# Editing a nanobody against a Comamonadaceae thioredoxin family protein

The target is a thioredoxin family protein from Comamonadaceae: MDEGTREIGPRLWVIALCAGWCGVCRDWRPAFLATARAHPEWRFAWVDVEDEDEAMGGVDITTFPSVLIARGREALFFGAIGPSQAALERLASALENQPALLPGDAQALLERLLPEVLPRTST

The starting nanobody, numbered sequentially rather than by an antibody scheme: QVQLQESGGGLVQAGGSLRLSCAASGNTSSLLNAGWYRQAPGKEREFVAAIYFIDLTIYADSVKGRFTISRDNAKNTVYLQMNSLKPEDTAVYYCASLVQPYWGQGTQVTVSS

Folding the sequences together gives this model.
Amino acid sequence: MDEGTREIGPRLWVIALCAGWCGVCRDWRPAFLATARAHPEWRFAWVDVEDEDEAMGGVDITTFPSVLIARGREALFFGAIGPSQAALERLASALENQPALLPGDAQALLERLLPEVLPRTST
Amino acid sequence: QVQLQESGGGLVQAGGSLRLSCAASGNTSSLLNAGWYRQAPGKEREFVAAIYFIDLTIYADSVKGRFTISRDNAKNTVYLQMNSLKPEDTAVYYCASLVQPYWGQGTQVTVSS
Repeated sequence: MDEGTREIGPRLWVIALCAGWCGVCRDWRPAFLATARAHPEWRFAWVDVEDEDEAMGGVDITTFPSVLIARGREALFFGAIGPSQAALERLASALENQPALLPGDAQALLERLLPEVLPRTST
Repeated sequence: QVQLQESGGGLVQAGGSLRLSCAASGNTSSLLNAGWYRQAPGKEREFVAAIYFIDLTIYADSVKGRFTISRDNAKNTVYLQMNSLKPEDTAVYYCASLVQPYWGQGTQVTVSS
């Protein structure tokens, strides 16, 4: 165990919120996975919102793809994103370094996903 | 309550330019993260451009270099400058707030060849 070389601070969660029937999401997934490979310092999850309907808790995603980005247990951004690797990398990097304005239901959604959904859907 | 209103659409010849506007009424923070989407007849709505709170701008590959998204915070307005328009840009263009999405009613853009 070499914990002395770990970077300080909580790791970023980058959570895709997509549906299996969504063609844009299916086409975007390779870019999402490429981003995950390029950023081992971040944690990635691909959440199918219909598979995880209970955890979504009435939150309705009307624009795909959407992302929930968090620093540790603090939700930083919840919203739609352009379906490209560059968009994801640039947005996540910007949020890692600066706070964002955040609606409260994003924090509640994050807290419902953290215990079981995110560990199971991590990539 | 947030309402988004698009304007600036119309008929234009290929190679021409248009500037779309999206004004928000109500919560002035609603356009901190804003985007443009478009939908052509018989096609799904597709992403065009976004501007985020740190002035990060993102474009679909099909419009990159031709379209520019910008924001005027004093007017609570987001713009889409569309240059070098092509017939395939013909669509209804929708403005959206990207966090807790609210949508405008859309404005028609028609590019004739």

All structures and binding effects described here are computed predictions, not measurements.

## CDR2 and CDR3 along the target's strand and helix

Q: Would Y52E+Q100R improve predicted binding over the starting design?

A: No, it is a large setback. The binder's Tyr52, in CDR2, rests against the target's Phe77 and Leu91 and hydrogen-bonds to the Ala80 backbone, while Gln100 in CDR3 has no lasting contact. The variant cannot be placed reliably. A charge on that greasy patch is a plausible cause, though the edits arrive together.

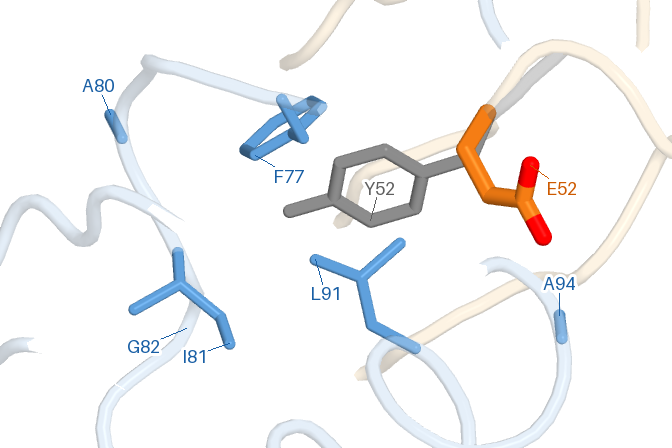
Y52E overlaid on the earlier pose near target Phe77, Ala80 and Leu91, with the old side chain gray, the new one orange and target residues blue. Here and below, any dashes link polar atoms that lie close in one sampled model; only those that persist from model to model count as bonds in the text.

Q: What is the predicted effect of Y52D on complex formation?

A: It is strongly disfavoured. This edit isolates position 52, and again no dependable pose emerges. Aspartate is short and costly to strip of water, so it probably cannot replace a ring against the target's Phe77 and Leu91.

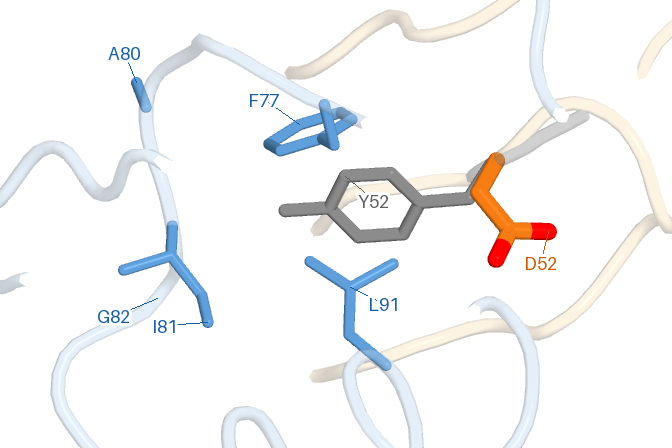
Y52D overlaid on the earlier pose near target Phe77, Ala80 and Leu91.

Q: Might I58D be expected to bind more poorly?

A: No, it should bind better. The binder's Ile58, in CDR2, lies against the target's Ala87 and Arg90. Asp58 keeps the Ala87 contact and hydrogen-bonds to Ser84, suggesting that this spot beside the helix suits a small polar group. Meanwhile, the binder's Tyr52 shifts its hydrogen bond from the Ala80 backbone to that of Gly82, and its Thr57 loses a backbone hydrogen bond to Arg90. I58D joins the working design.

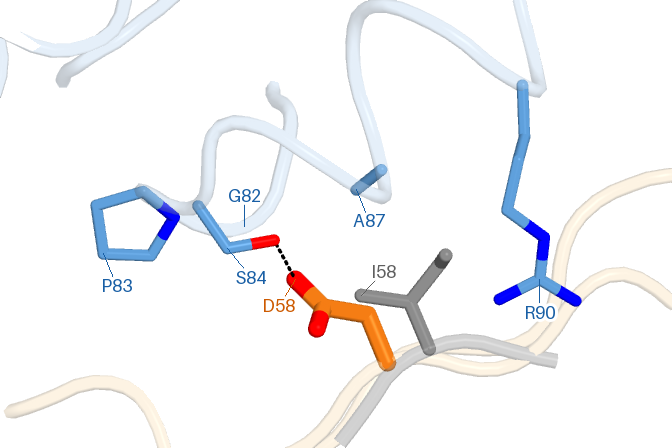
I58D with target Ser84, Ala87 and Arg90.

Q: Is L98S predicted to bind more tightly or more loosely than the working design?

A: Much more loosely. The binder's Leu98, in CDR3, pairs backbone to backbone with the target's strand residue Ala80 and also packs against it. With serine, the pose becomes uncertain. Serine has the same backbone groups, so leucine's side chain may be what holds that pairing in place.

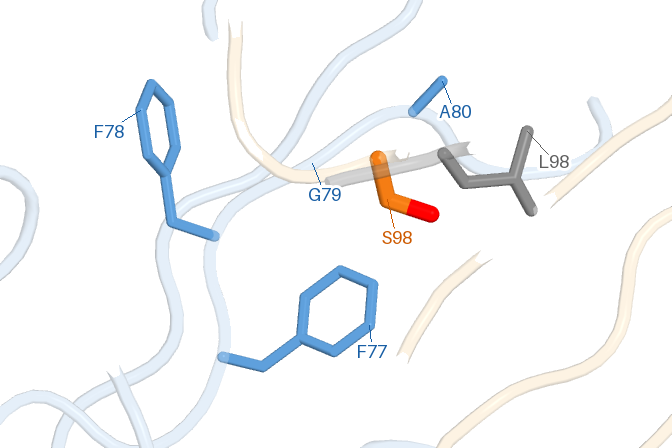
L98S beside target Phe77, Gly79 and Ala80.

Q: What is F53V+L56I likely to do to binding?

A: Likely diminish it. In CDR2, the binder's Phe53 packs against the target's Leu95 and Leu101, whereas Val53 only grazes Leu91 and Leu95. Leu56 contacts the target's Arg90 and Leu91; Ile56 keeps Arg90 but trades Leu91 for Ala94. The binder's Thr57 regains its bond to Arg90. Thinner hydrophobic packing may explain the loss, but neither edit can be singled out.

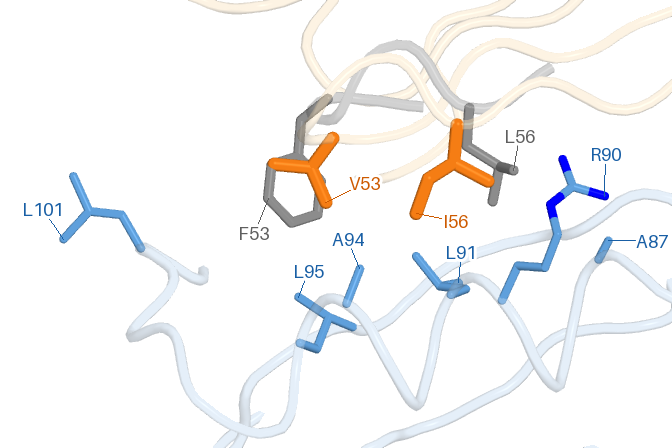
F53V+L56I with target Arg90, Leu91, Ala94, Leu95 and Leu101.

Q: Would L56N+D58T be a predicted improvement on the working design?

A: No, it is a major setback, with no trustworthy pose. Asparagine puts a polar amide where the binder's Leu56 covers the target's Leu91 and Arg90. Threonine removes the carboxylate that bonds to the target's Ser84. Either change could contribute.

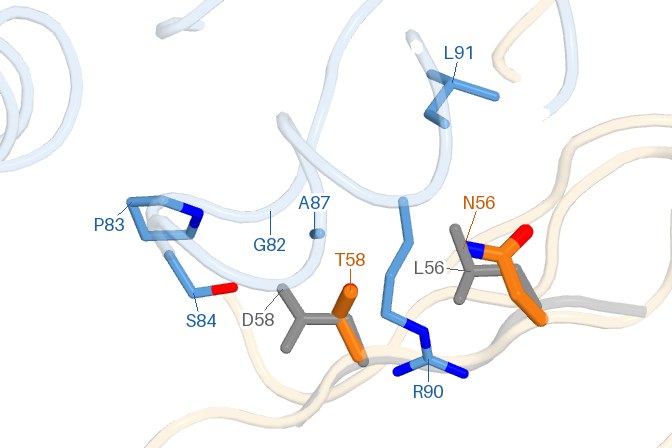
L56N+D58T overlaid on the earlier pose near target Ser84, Ala87, Arg90 and Leu91.

Q: How is V99S predicted to affect complex formation?

A: It leaves it about the same. The binder's Val99, in CDR3, only brushes the target's Phe77, Phe78, Gly79 and Pro103, and Ser99 lightly touches Phe78 and Gly79. There seems to be little packing to lose. The working design keeps valine.

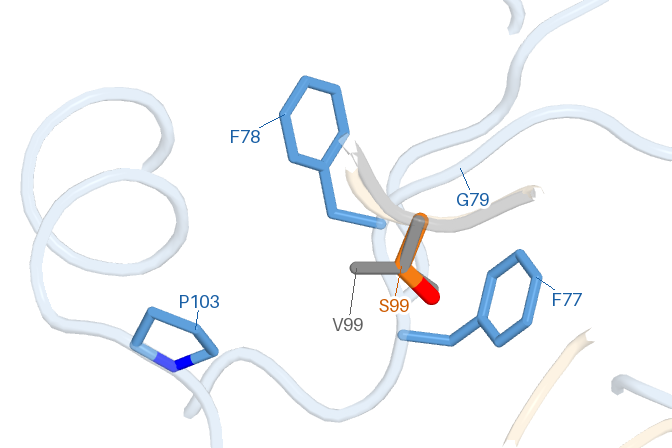
V99S with target Phe77, Phe78, Gly79 and Pro103.

## CDR2 on the helix face, with edits in CDR3

Q: Might I54L be expected to weaken binding?

A: Yes, much poorer binding is expected. The binder's Ile54 sits against Ala94 on the target's helix, and the leucine variant has no reliable placement. That contact alone does not explain so large an effect. Isoleucine branches nearer the backbone, which may matter for the loop's shape.

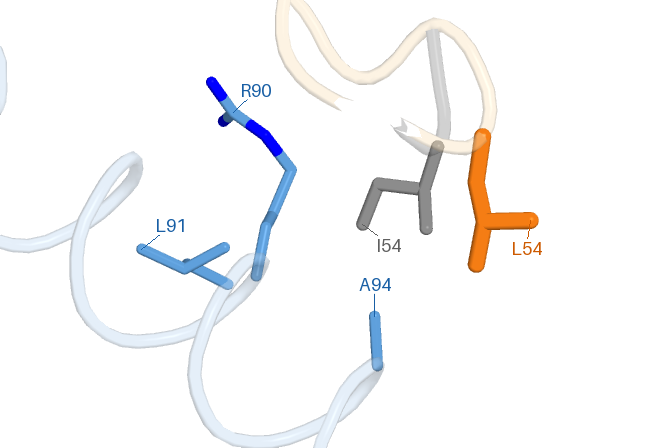
I54L with target Arg90, Leu91 and Ala94.

Q: Does F53I make predicted binding tighter or looser?

A: Looser. Ile53 only skims the target's Leu91, Leu95 and Leu101, where Phe53 packs against the latter two. The binder's Thr57 gains a backbone hydrogen bond and its Asp58 a salt bridge, both to the target's Arg90, while its framework Tyr37 loses contact with Thr63. The new polar contacts apparently cannot make up for the lost packing.

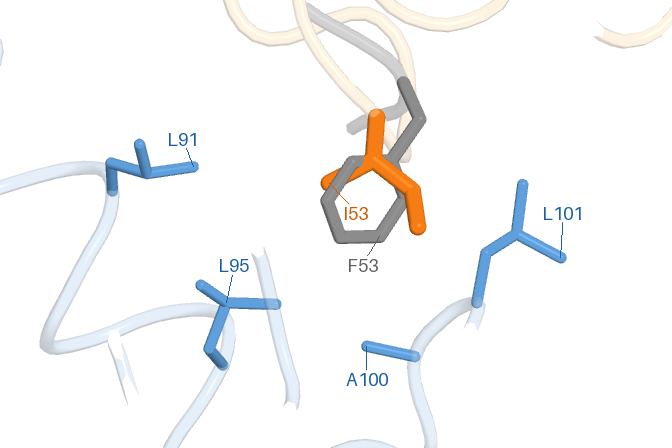
F53I with target Leu91, Leu95 and Leu101.

Q: What is L56Y likely to do to binding?

A: Likely reduce it. The binder's Tyr56 lies against the target's Ala86, Ala87 and Arg90, giving up leucine's contact with Leu91, and the binder's Tyr52 also picks up Ala87. The larger ring seems to settle elsewhere along the helix, at the cost of a snug leucine-to-leucine fit.

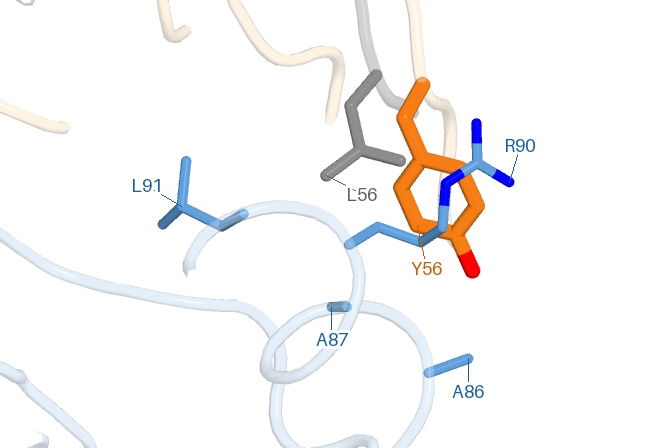
L56Y with target Ala86, Ala87, Arg90 and Leu91.

Q: Would switching to F53V+Q100Y improve predicted binding?

A: No, it is a large step back. The binder's Val53 hardly reaches the target's Leu95 and Leu101. Tyr100 finds no lasting partner, where Gln100 brushes the target's Asp105, and the Thr57 bond to Arg90 returns. Losing the ring at 53 fits the earlier trials, but the contacts do not explain the size of this drop.

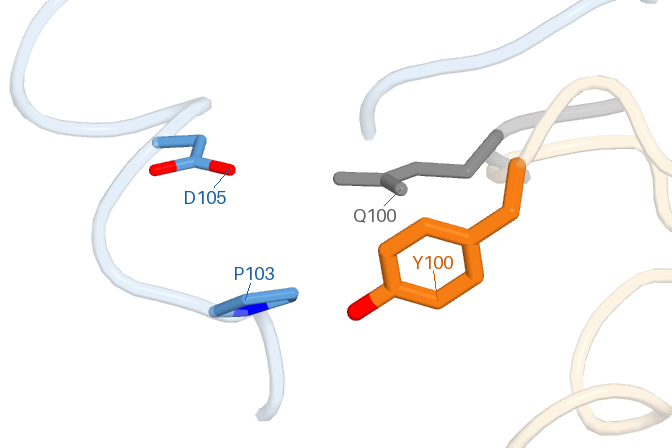
Q100Y with target Pro103 and Asp105.

Q: What is the prediction for complex formation with D58Y+Q100W?

A: It is heavily disfavoured, and the pose is uncertain. Bulky rings replace the binder's Asp58, which bonds to the target's Ser84, and Gln100, which grazes the target's Asp105. Crowding at either site is possible, but this pair cannot show which edit matters.

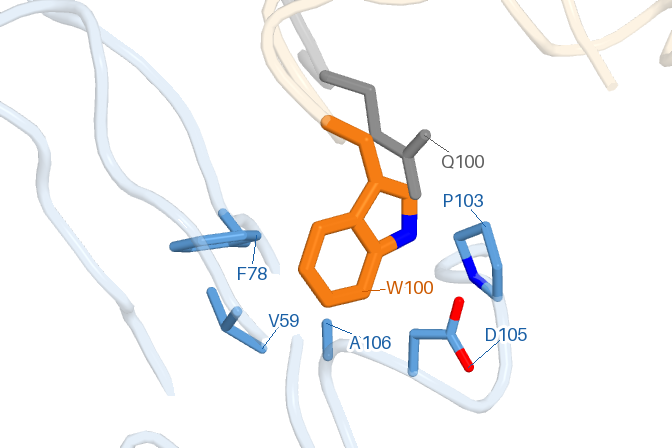
Q100W with target Phe78, Pro103 and Asp105.

Q: Should we expect F53L+L98I to bind more poorly?

A: Yes, far more poorly, with no convincing pose. The binder loses its ring against the target's Leu95 and Leu101, and the residue paired with the target's Ala80 changes its branching. Both replacements are hydrophobic, so shape probably matters at one or both sites.

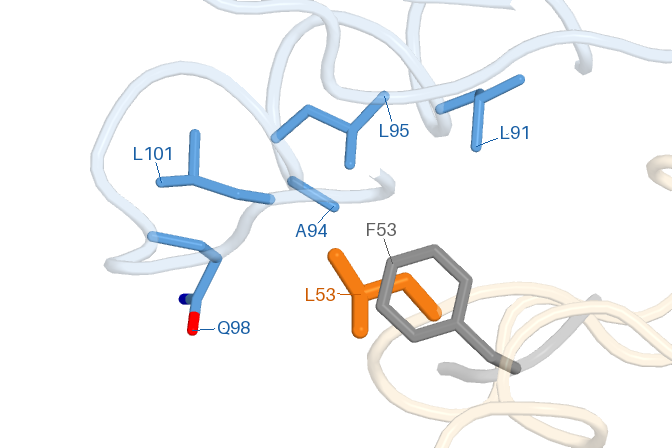
F53L with target Leu91, Leu95 and Leu101.

Q: Is I54G predicted to bind more tightly or more loosely?

A: Far more loosely, and no pose is dependable. Glycine removes the binder side chain that meets the target's Ala94 and may make CDR2 floppier. Taken with I54L, this suggests that isoleucine's particular shape counts.

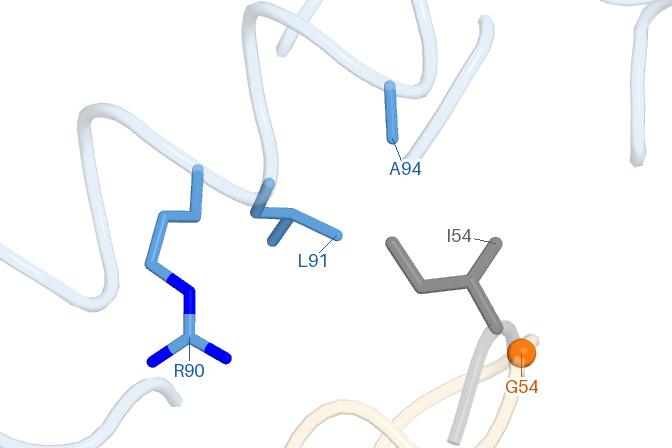
I54G overlaid on the earlier pose near target Arg90, Leu91 and Ala94.

## The target's strand and neighbouring loops

Q: What is Y52L+L98S likely to do to binding?

A: Likely diminish it greatly. In the working design, Tyr52 packs against the target's Phe77, Ile81 and Leu91 and bonds to the Gly82 backbone, while Leu98 pairs with Ala80. The variant has no reliable pose. L98S has that effect alone, so this trial says little about leucine at 52.

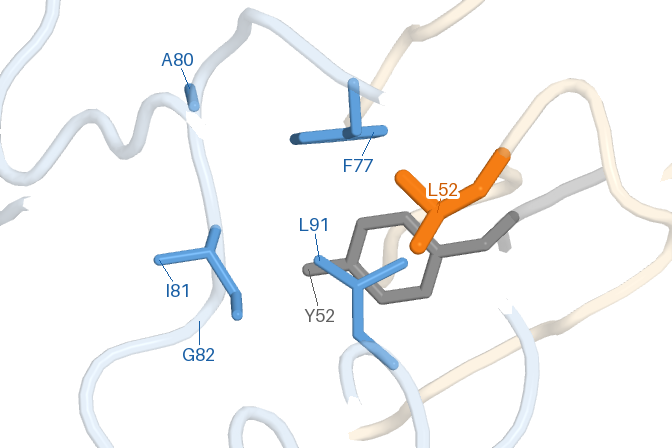
Y52L with target Phe77, Ile81, Gly82 and Leu91.

Q: Would V99S+P101S improve on the working design's predicted binding?

A: Yes, it is a large improvement. The binder's Ser99 now hydrogen-bonds to the target's Phe78 backbone, where valine makes only glancing contacts. Also in CDR3, Pro101 merely brushes the target's Thr62 and Thr63, but Ser101 packs against Thr62 and hydrogen-bonds to it. The binder's Thr57 regains its bond to Arg90, and Asp58 loses its bond to Ser84.

V99S alone changes little, so the gain appears to need P101S, though whether P101S would suffice is untested. Removing proline may let the loop bring both serines to their partners. Both edits join the working design.

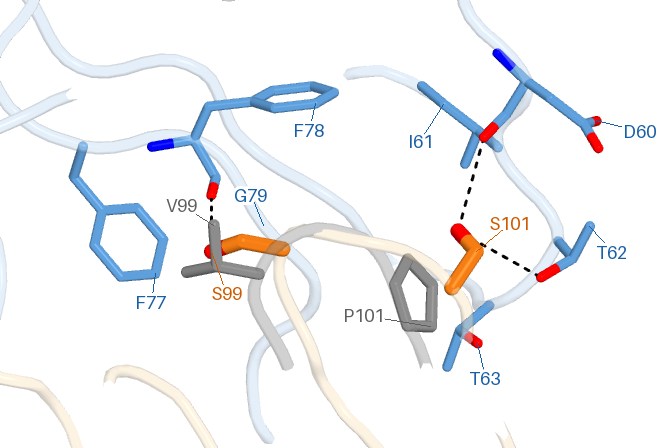
V99S+P101S with target Thr62, Thr63, Phe78 and Gly79.

Q: How is Y52S predicted to affect complex formation?

A: It is strongly disfavoured, leaving no credible pose. The binder's Tyr52 now packs against the target's Phe77, Ile81 and Leu91 without its earlier hydrogen bond. Serine is small and uncharged, so missing bulk could explain the losses here without any appeal to charge.

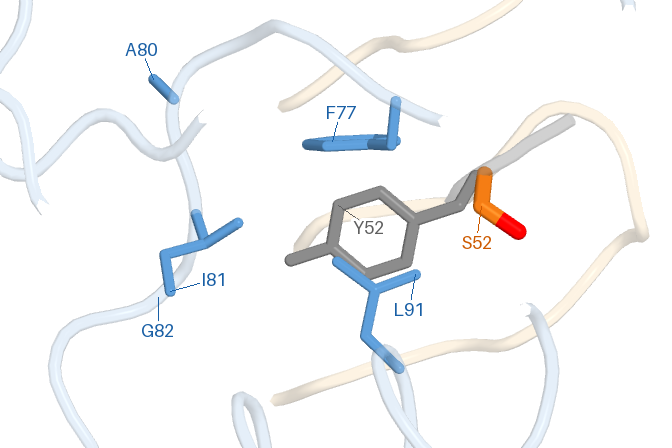
Y52S overlaid on the earlier pose near target Phe77, Ile81 and Leu91.

## What this target wants from a binder

The best design carries I58D+V99S+P101S and is predicted to bind far better than the start, with a confidently modelled interface: QVQLQESGGGLVQAGGSLRLSCAASGNTSSLLNAGWYRQAPGKEREFVAAIYFIDLTDYADSVKGRFTISRDNAKNTVYLQMNSLKPEDTAVYYCASLSQSYWGQGTQVTVSS

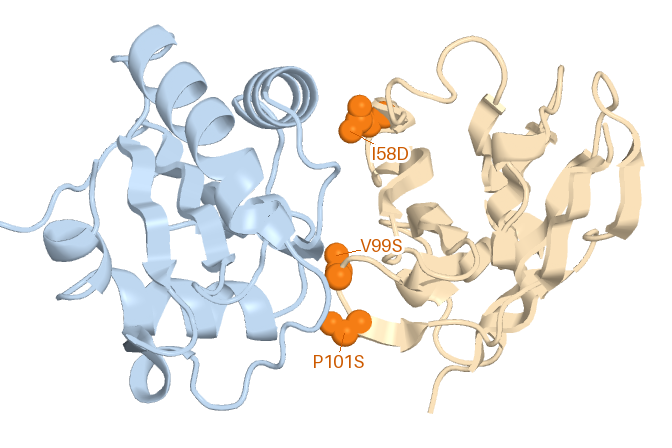
The whole final complex, with the target pale blue, the binder pale orange and side chains that differ from the start as orange spheres.

The predictions favour a closely fitted hydrophobic CDR2. The binder's Tyr52 covers the target's Phe77, Ile81 and Leu91, and Phe53 reaches Leu95 and Leu101, so both positions appear to need aromatic rings. Ile54 meets the target's Ala94 and Leu95, and Leu56 meets Arg90 and Leu91. At 58, aspartate beside the target's Ala87 is preferred to isoleucine, although its bond to Ser84 does not persist.

In CDR3, the predictions favour Leu98 paired with the target's Ala80, plus serines at 99 and 101 that hydrogen-bond to the Phe78 backbone and Thr62. Unedited binder residues complete the interface: Asn33 against the target's Phe77, Tyr37 and Trp103 against Thr63, Phe47 against Gly82 and Pro83, and the Thr57 backbone bonded to Arg90.

The predictions argue against small or charged residues at binder position 52, smaller aliphatic ones at 53, leucine or glycine at 54, tyrosine at 56 and serine at 98. Large residues at 100 appear only in paired edits that fare badly, so their own effect remains unresolved.